User: The target is a transglycosylase SLT domain-containing protein from an Acidobacteriota bacterium.

Target sequence: MDSLLKTFNVDQARRNRVAQAIVSSSRKHNVDARLIASVMIVESRGNPFAISHSDAVGIMQIHVPTWAQTLDEEGINLFKIEDNVDFGVRILKHYVEQYGHDEGIKRYNGWNIGDPESAQNAEAYLRKVQRVYLSAIPTQ

Starting antibody Fv, each chain numbered sequentially: VH: EVQLVESGGGLVQPGGSLRLSCAASGLTISNYAMSWVRQAPGKGLEWVSVFYSGGTTINADSVKGRFTISRDNSKNTLYLQMNSLRAEDTAVYYCARIRKFRDLVVWGQGTTVTVSS VL: DIQMTQSPSSLSASVGDRVTITCRASQSNTLNLNWYQQKPGKAPKLLIYAIESLQSGVPSRFSGSGSGTDFTLTISSLQPEDFAIYYCQEHDLQTQMWTFGPGTKVDIK

Co-folded model of the target and the binder:
Amino acid sequence: MDSLLKTFNVDQARRNRVAQAIVSSSRKHNVDARLIASVMIVESRGNPFAISHSDAVGIMQIHVPTWAQTLDEEGINLFKIEDNVDFGVRILKHYVEQYGHDEGIKRYNGWNIGDPESAQNAEAYLRKVQRVYLSAIPTQ
Amino acid sequence: EVQLVESGGGLVQPGGSLRLSCAASGLTISNYAMSWVRQAPGKGLEWVSVFYSGGTTINADSVKGRFTISRDNSKNTLYLQMNSLRAEDTAVYYCARIRKFRDLVVWGQGTTVTVSS
Amino acid sequence: DIQMTQSPSSLSASVGDRVTITCRASQSNTLNLNWYQQKPGKAPKLLIYAIESLQSGVPSRFSGSGSGTDFTLTISSLQPEDFAIYYCQEHDLQTQMWTFGPGTKVDIK
């Protein structure tokens, strides 16, 4: 875990806390910790204050308009690393279980079937997640 | 057909102010992150400012405190208010639409700002 | 601030040549590296986004690759319309800044 976060320049000051949040959510939700880390690196590179082009917030880039009611009801603080990671893992798990591994990852990106621009972006996103994921696998 | 059309460039004295406009057609700018990028004569590209769809703005260090990006959704128009202009602000100014990978997928034709006494 | 570099700053090549342009990113293992073409008097045009993804409508002779800090744009068979300046660009998700390389001018012999 720590070596992958170091390879992709996750800020040293928060790297241990990020790693612990990923491992904790991985165990809690039974989701591959390396997949969680790979999605996080693509989404924010470990920046808990990341803001996207479309109102996604924090380290796992939670799309606020989609999840606003649930976030409010559960009192989730998206700027807190642990809350953001845990909620992101819940979303990722939902899509991966419903649509399978690769299609679930594309759905995490927000891919809409039938939109050609969305389909191209989803393929590029999946390739980025795979690049990060495979970089953590020992070649020896 | 998506088009971004910049306007409002011209000649201005150092210390002066100018407001650039970027009128969009074929897209609704409130759905996207929008950016200004400039290019000084004979030089490369320099990012200036971004307006994220949710309203957050970020400026490059070179223009921080002097330039303000804004958006008018009813006019589908992006603005750049430039104050305390300097000779080094002389450039062609482009507006652009930003995508998820922070690529600038759509560009306007540019408007020219000249800061000279 | 950390600056990107590009190499070479200019080159001349013949139609049909394979051309390779390199970009050194300011961040190791950046995932947000994009390439643009700018013809004289015109706005830049996106060619490659996210290291290797070809933008819609861009000819397949253009390709991108790289890892670490070193990234390349390749034109497999140079055409007369490829006379332009080529820029790489990165975005740092931590500082939230866009940075462009200084550009590479490609002249047709």

Reply: All structures and binding effects here come from a computer model, not from measurement.

User: What does light Ala50Met, in CDR-L2, do?

Reply: Predicted binding is much weaker, so the starting design remains the template. Light Ala50 rests against target Lys128 and hydrogen-bonds to it through its backbone. Methionine yields no reliable complex, perhaps because it needs more room.

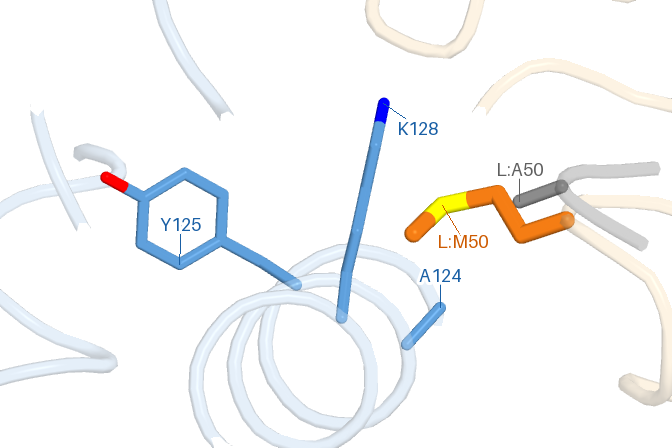
Light Ala50Met near target Ala124, Tyr125 and Lys128, with the old side chain gray, the new one orange and target residues blue. These views use one predicted model apiece and draw its polar contacts as dashes; the text follows the consensus of the predictions, so the two can differ.

User: And heavy Phe101Tyr, in CDR-H3?

Reply: It underperforms badly in silico and is dropped. The phenylalanine lies against target Asn121, Ala124, Tyr125 and Lys128, along a helix. With tyrosine the model cannot place the antibody confidently; the added hydroxyl may make the ring too long for this spot.

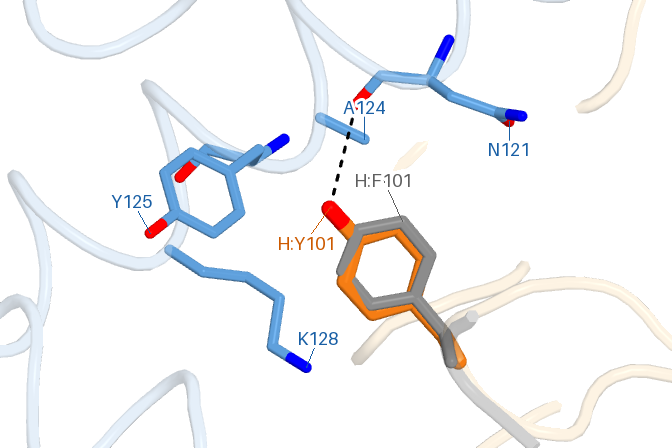
Heavy Phe101Tyr with target Asn121, Ala124, Tyr125 and Lys128.

User: What about heavy Asn31Thr/Gly54Leu?

Reply: The pair is far inferior by the score and is discarded. Heavy Asn31, in CDR-H1, only grazes target His53, while the backbone of heavy Gly54, in CDR-H2, hydrogen-bonds to target Asp55. The variant's placement is uncertain, and neither change can be singled out.

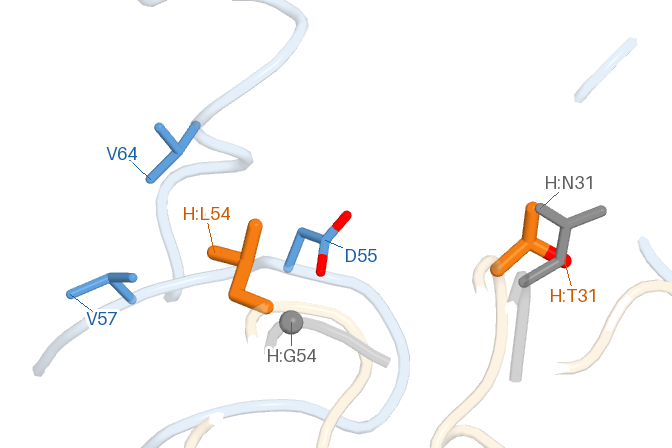
Heavy Asn31Thr/Gly54Leu with target Asp55, Val57 and Val64.

User: How does light Gln94Tyr, in CDR-L3, fare?

Reply: Predicted binding is stronger, and this becomes the template. Glutamine hydrogen-bonded to the backbone of target Arg45. Tyrosine keeps that bond, adds one to the target's Asp11 backbone, and lies against Asp11, Arg45 and Asn47. A ring with a polar tip seems well suited to bridging these loops. Elsewhere, light Asp92 gains a salt bridge with target Arg45, while heavy Gly54 loses its hydrogen bond.

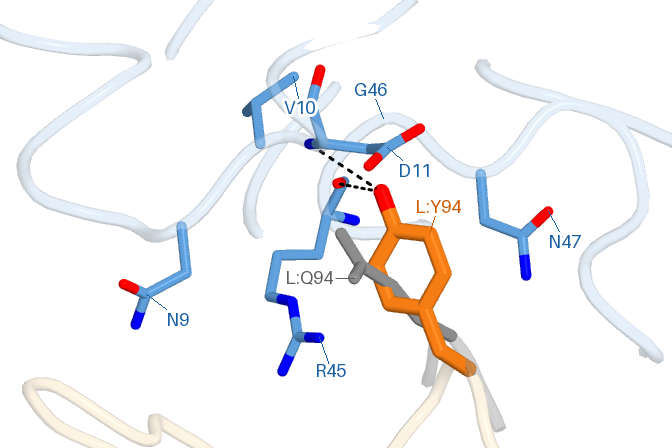
Light Gln94Tyr with target Asp11, Arg45 and Asn47.

User: What happens with heavy Gly54Tyr/light Gln27Gly?

Reply: Predicted binding is far weaker, so the template stands. Heavy Gly54 now just brushes target Asp55, and light Gln27, in CDR-L1, hydrogen-bonds to target Arg45. Glycine cannot supply that side-chain bond, but with no dependable structure, either change could be responsible.

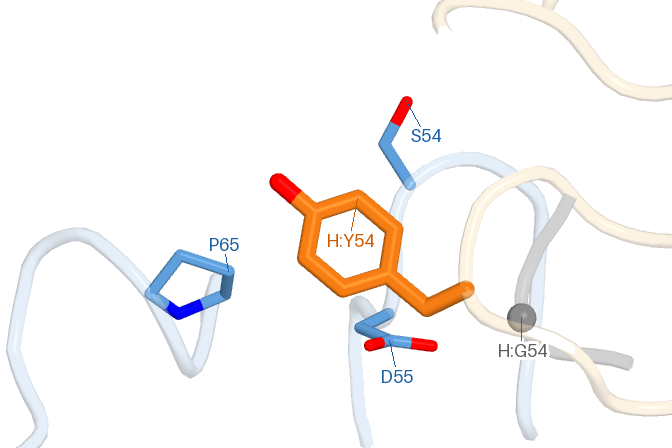
Heavy Gly54Tyr with target Ser54, Asp55 and Pro65.

User: And light Ala50Pro?

Reply: It underperforms the template by a wide margin and is set aside. Alanine's contact with target Lys128 gives way to an uncertain complex. Proline is compact, but it restricts the backbone and lacks an amide hydrogen, so it may distort this turn.

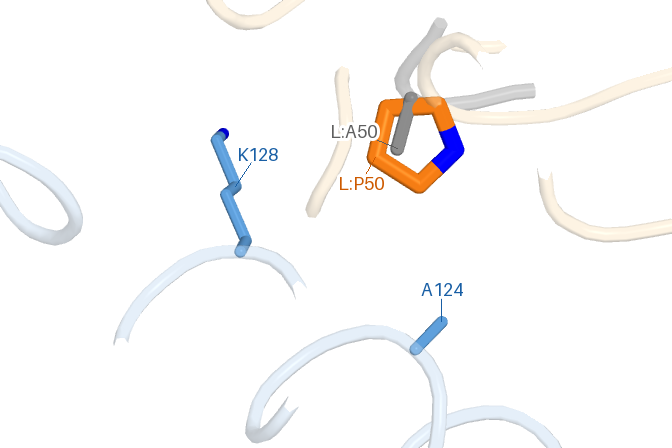
Light Ala50Pro with target Ala124 and Lys128.

User: What does light Tyr94Trp do?

Reply: By the score it is greatly inferior, so tyrosine stays. No trustworthy arrangement emerges. Tryptophan is wider and carries its hydrogen-bond donor elsewhere, so it probably cannot reproduce tyrosine's bonds to the target backbone at Asp11 and Arg45.

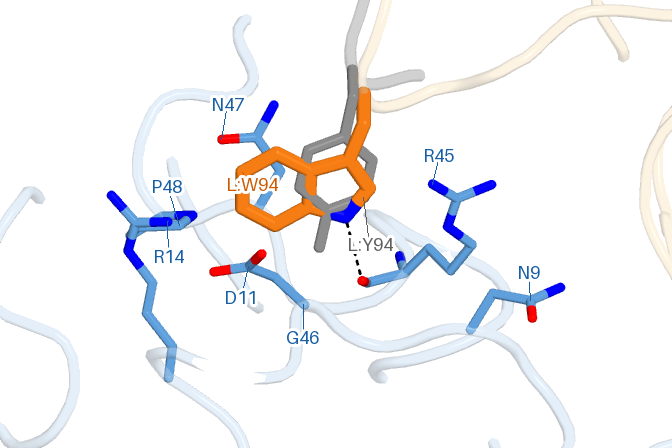
Light Tyr94Trp with target Asp11, Arg45 and Asn47.

User: How about light Tyr49Arg, in the framework?

Reply: Predicted binding is much weaker, and the change is not kept. The tyrosine leans on target Gln120 and Ala124, whereas arginine leaves the docking unresolved. A flexible cation may be a poor substitute for a ring beside a helix that already carries positive charges.

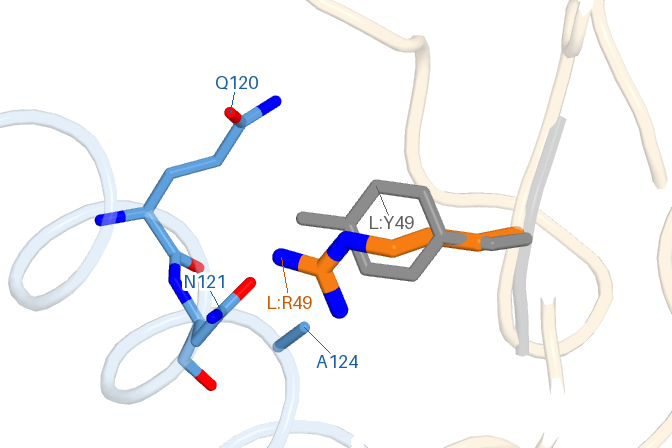
Light Tyr49Arg, laid onto the earlier design's pose, with target Gln120, Asn121 and Ala124.

User: And light Tyr94Phe?

Reply: It heavily underperforms in silico, leaving the template unchanged. Phenylalanine keeps the ring that lay against target Asp11, Arg45 and Asn47, yet the model finds no convincing fit. Only the hydroxyl is missing, which suggests that its hydrogen bonding is central to tyrosine's advantage.

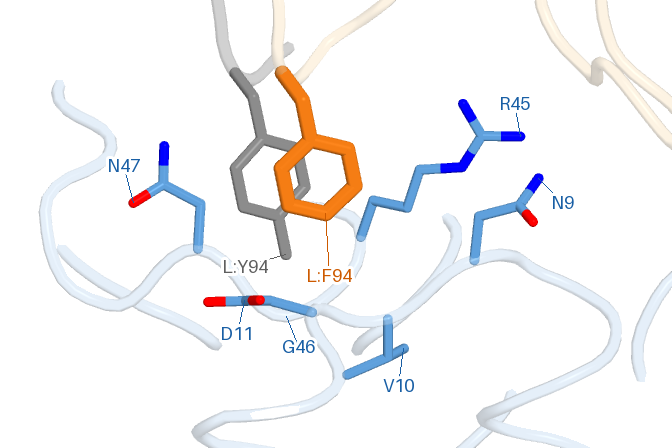
Light Tyr94Phe with target Asp11, Arg45 and Asn47.

User: What about light Asn29Val, in CDR-L1?

Reply: Valine is far inferior by the score and is dropped. Asparagine hydrogen-bonds to the backbone of target Thr7 and touches Phe8. The variant has no reliable placement, plausibly because valine's nonpolar side chain cannot make that bond.

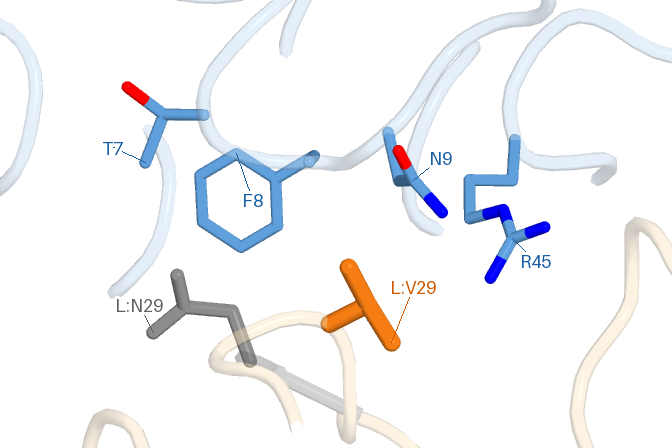
Light Asn29Val with target Thr7, Phe8, Asn9 and Arg45.

User: How does heavy Phe101His do?

Reply: It outperforms the template in silico and replaces it. Like phenylalanine, histidine lies against target Ala124, Tyr125 and Lys128, but it also hydrogen-bonds to Lys128 and the Asn121 backbone. A compact ring with its own polar atoms apparently fits where the longer tyrosine does not. Next door, heavy Lys100 trades a salt bridge with target Glu43 for a hydrogen bond to the target's Asn109 backbone.

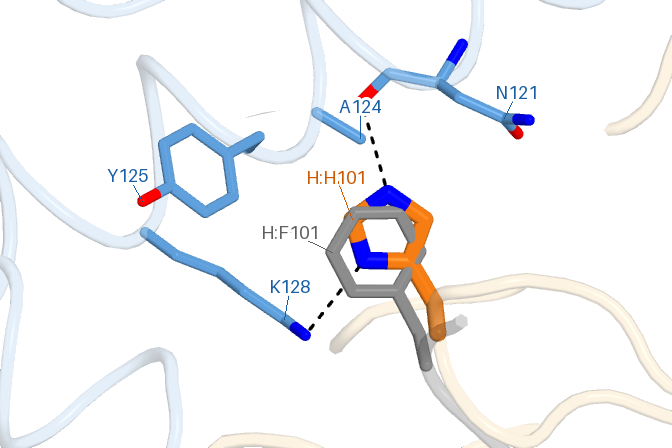
Heavy Phe101His with target Asn121, Ala124, Tyr125 and Lys128.

User: And light Ala50Gln/Glu52Tyr?

Reply: Predicted binding is far weaker; neither change is kept. In the template, light Ala50 skims target Ala124 and Lys128, and light Glu52 forms a salt bridge with target Arg131. The variant docks without confidence. Crowding at light position 50, the lost charge, or both could explain it.

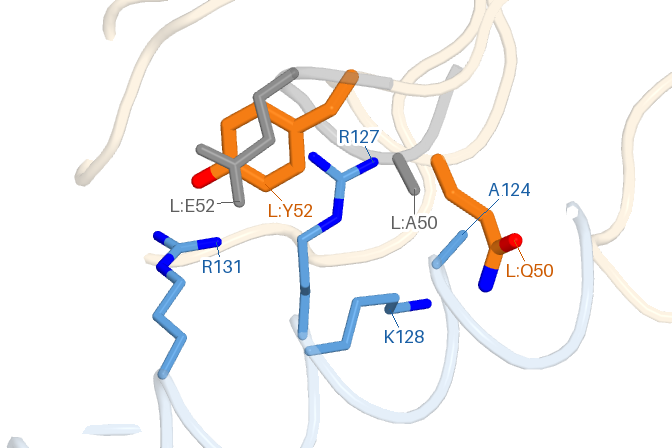
Light Ala50Gln/Glu52Tyr with target Ala124, Lys128 and Arg131.

User: What comes of heavy Lys100His/light Leu31Thr?

Reply: The combination underperforms severely in silico and is discarded. Heavy Lys100 touches target His53 and bonds to the Asn109 backbone, while light Leu31, in CDR-L1, nestles among target Val42, Lys128, Arg131 and Val132. Histidine has less reach and threonine less hydrophobic surface, but the unreliable model cannot separate their effects.

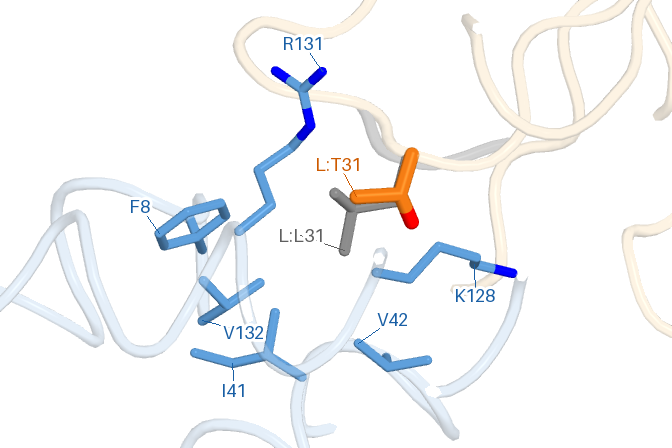
Light Leu31Thr with target Val42, Lys128, Arg131 and Val132.

User: And heavy Gly54Lys?

Reply: Predicted binding is essentially unchanged, so the template keeps glycine. Lysine rests on target Asp55, which glycine scarcely reaches, but forms no salt bridge. The position can evidently accept a long side chain, though this added contact brings no clear benefit.

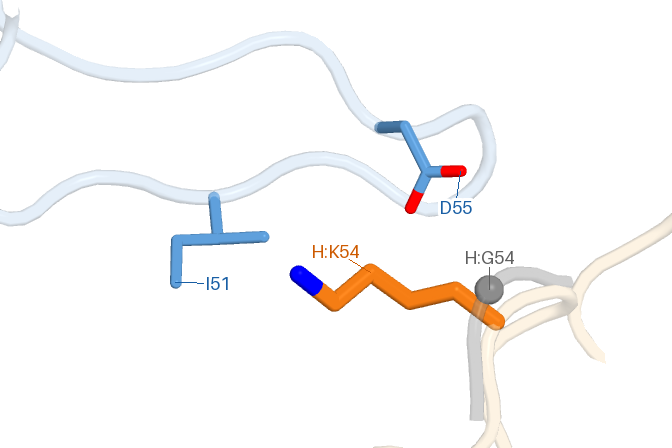
Heavy Gly54Lys with target Ile51 and Asp55.

User: What about heavy Arg102Tyr/light Ile51Leu?

Reply: This pair is superior by the score and becomes the template. Heavy Arg102, in CDR-H3, made only glancing contact with target Ser52 and His53; tyrosine settles against His53. Light Leu51, in CDR-L2, lies on target Arg131 as isoleucine did. Light Leu31 gains a backbone hydrogen bond to target Lys128, and light Glu52 loses its salt bridge. The new ring contact is a plausible cause, but neither change is tested alone.

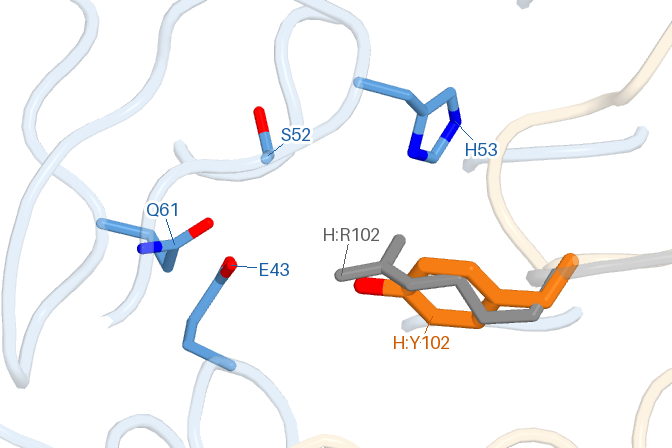
Heavy Arg102Tyr with target Glu43, Ser52, His53 and Gln61.

User: How does light Ala50Asp/Ser56Asp, both in CDR-L2, fare?

Reply: Predicted binding is much weaker, and the template stays. Both original residues had only marginal contact. Light Asp50 forms salt bridges with target Lys128 and Arg131, and light Asp56 hydrogen-bonds to target Gln120. However, heavy His101 no longer lies against target Lys128, and light Leu31 shifts from target Val42 toward Phe8 and Ile41. That rearrangement may outweigh the new bonds, though the contacts do not settle it.

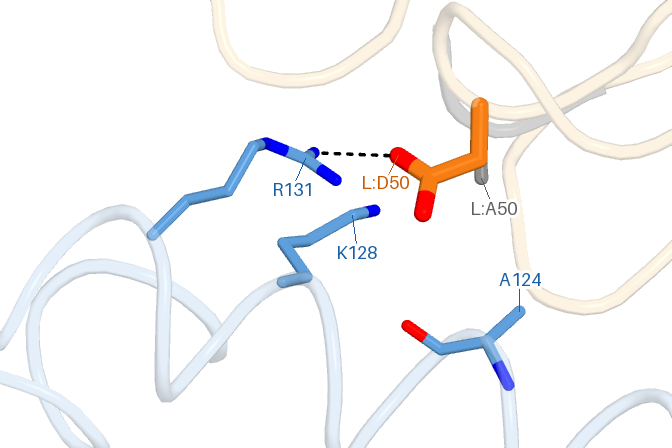
Light Ala50Asp with target Ala124, Lys128 and Arg131.

User: Which design is best overall?

Reply: The one carrying heavy Phe101His/Arg102Tyr and light Ile51Leu/Gln94Tyr. Its modelled interface is confident, and its predicted binding is far stronger than the starting design's.

Final sequence: VH: EVQLVESGGGLVQPGGSLRLSCAASGLTISNYAMSWVRQAPGKGLEWVSVFYSGGTTINADSVKGRFTISRDNSKNTLYLQMNSLRAEDTAVYYCARIRKHYDLVVWGQGTTVTVSS VL: DIQMTQSPSSLSASVGDRVTITCRASQSNTLNLNWYQQKPGKAPKLLIYALESLQSGVPSRFSGSGSGTDFTLTISSLQPEDFAIYYCQEHDLYTQMWTFGPGTKVDIK

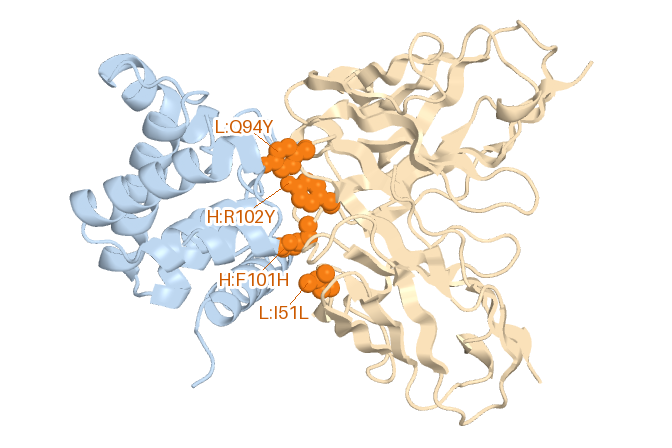
The final complex, target pale blue and binder pale orange, with side chains that differ from the start as orange spheres.

User: What does this target want from a binder?

Reply: The predictions favor rings with well-placed polar atoms: tyrosine at light 94, against target Asp11, Arg45 and Asn47, and histidine at heavy 101, between target Asn121 and Lys128. Tyrosine at heavy 102, against target His53, and leucine at light 51 are supported only as a pair.

They also favor keeping light Asn29 for the target's Thr7 backbone, light Tyr49 against target Ala124, and alanine at light 50. With less direct evidence, the modelled interface relies on hydrophobic light Leu31 near target Val42 and Val132, long heavy Lys100, and salt bridges from heavy Arg97 and Arg99 to target Glu117 and from light Asp92 to target Arg45.

They disfavor methionine or proline at light 50, arginine at light 49, valine at light 29, tyrosine at heavy 101, and phenylalanine or tryptophan at light 94. Even new salt bridges do not guarantee stronger predicted binding.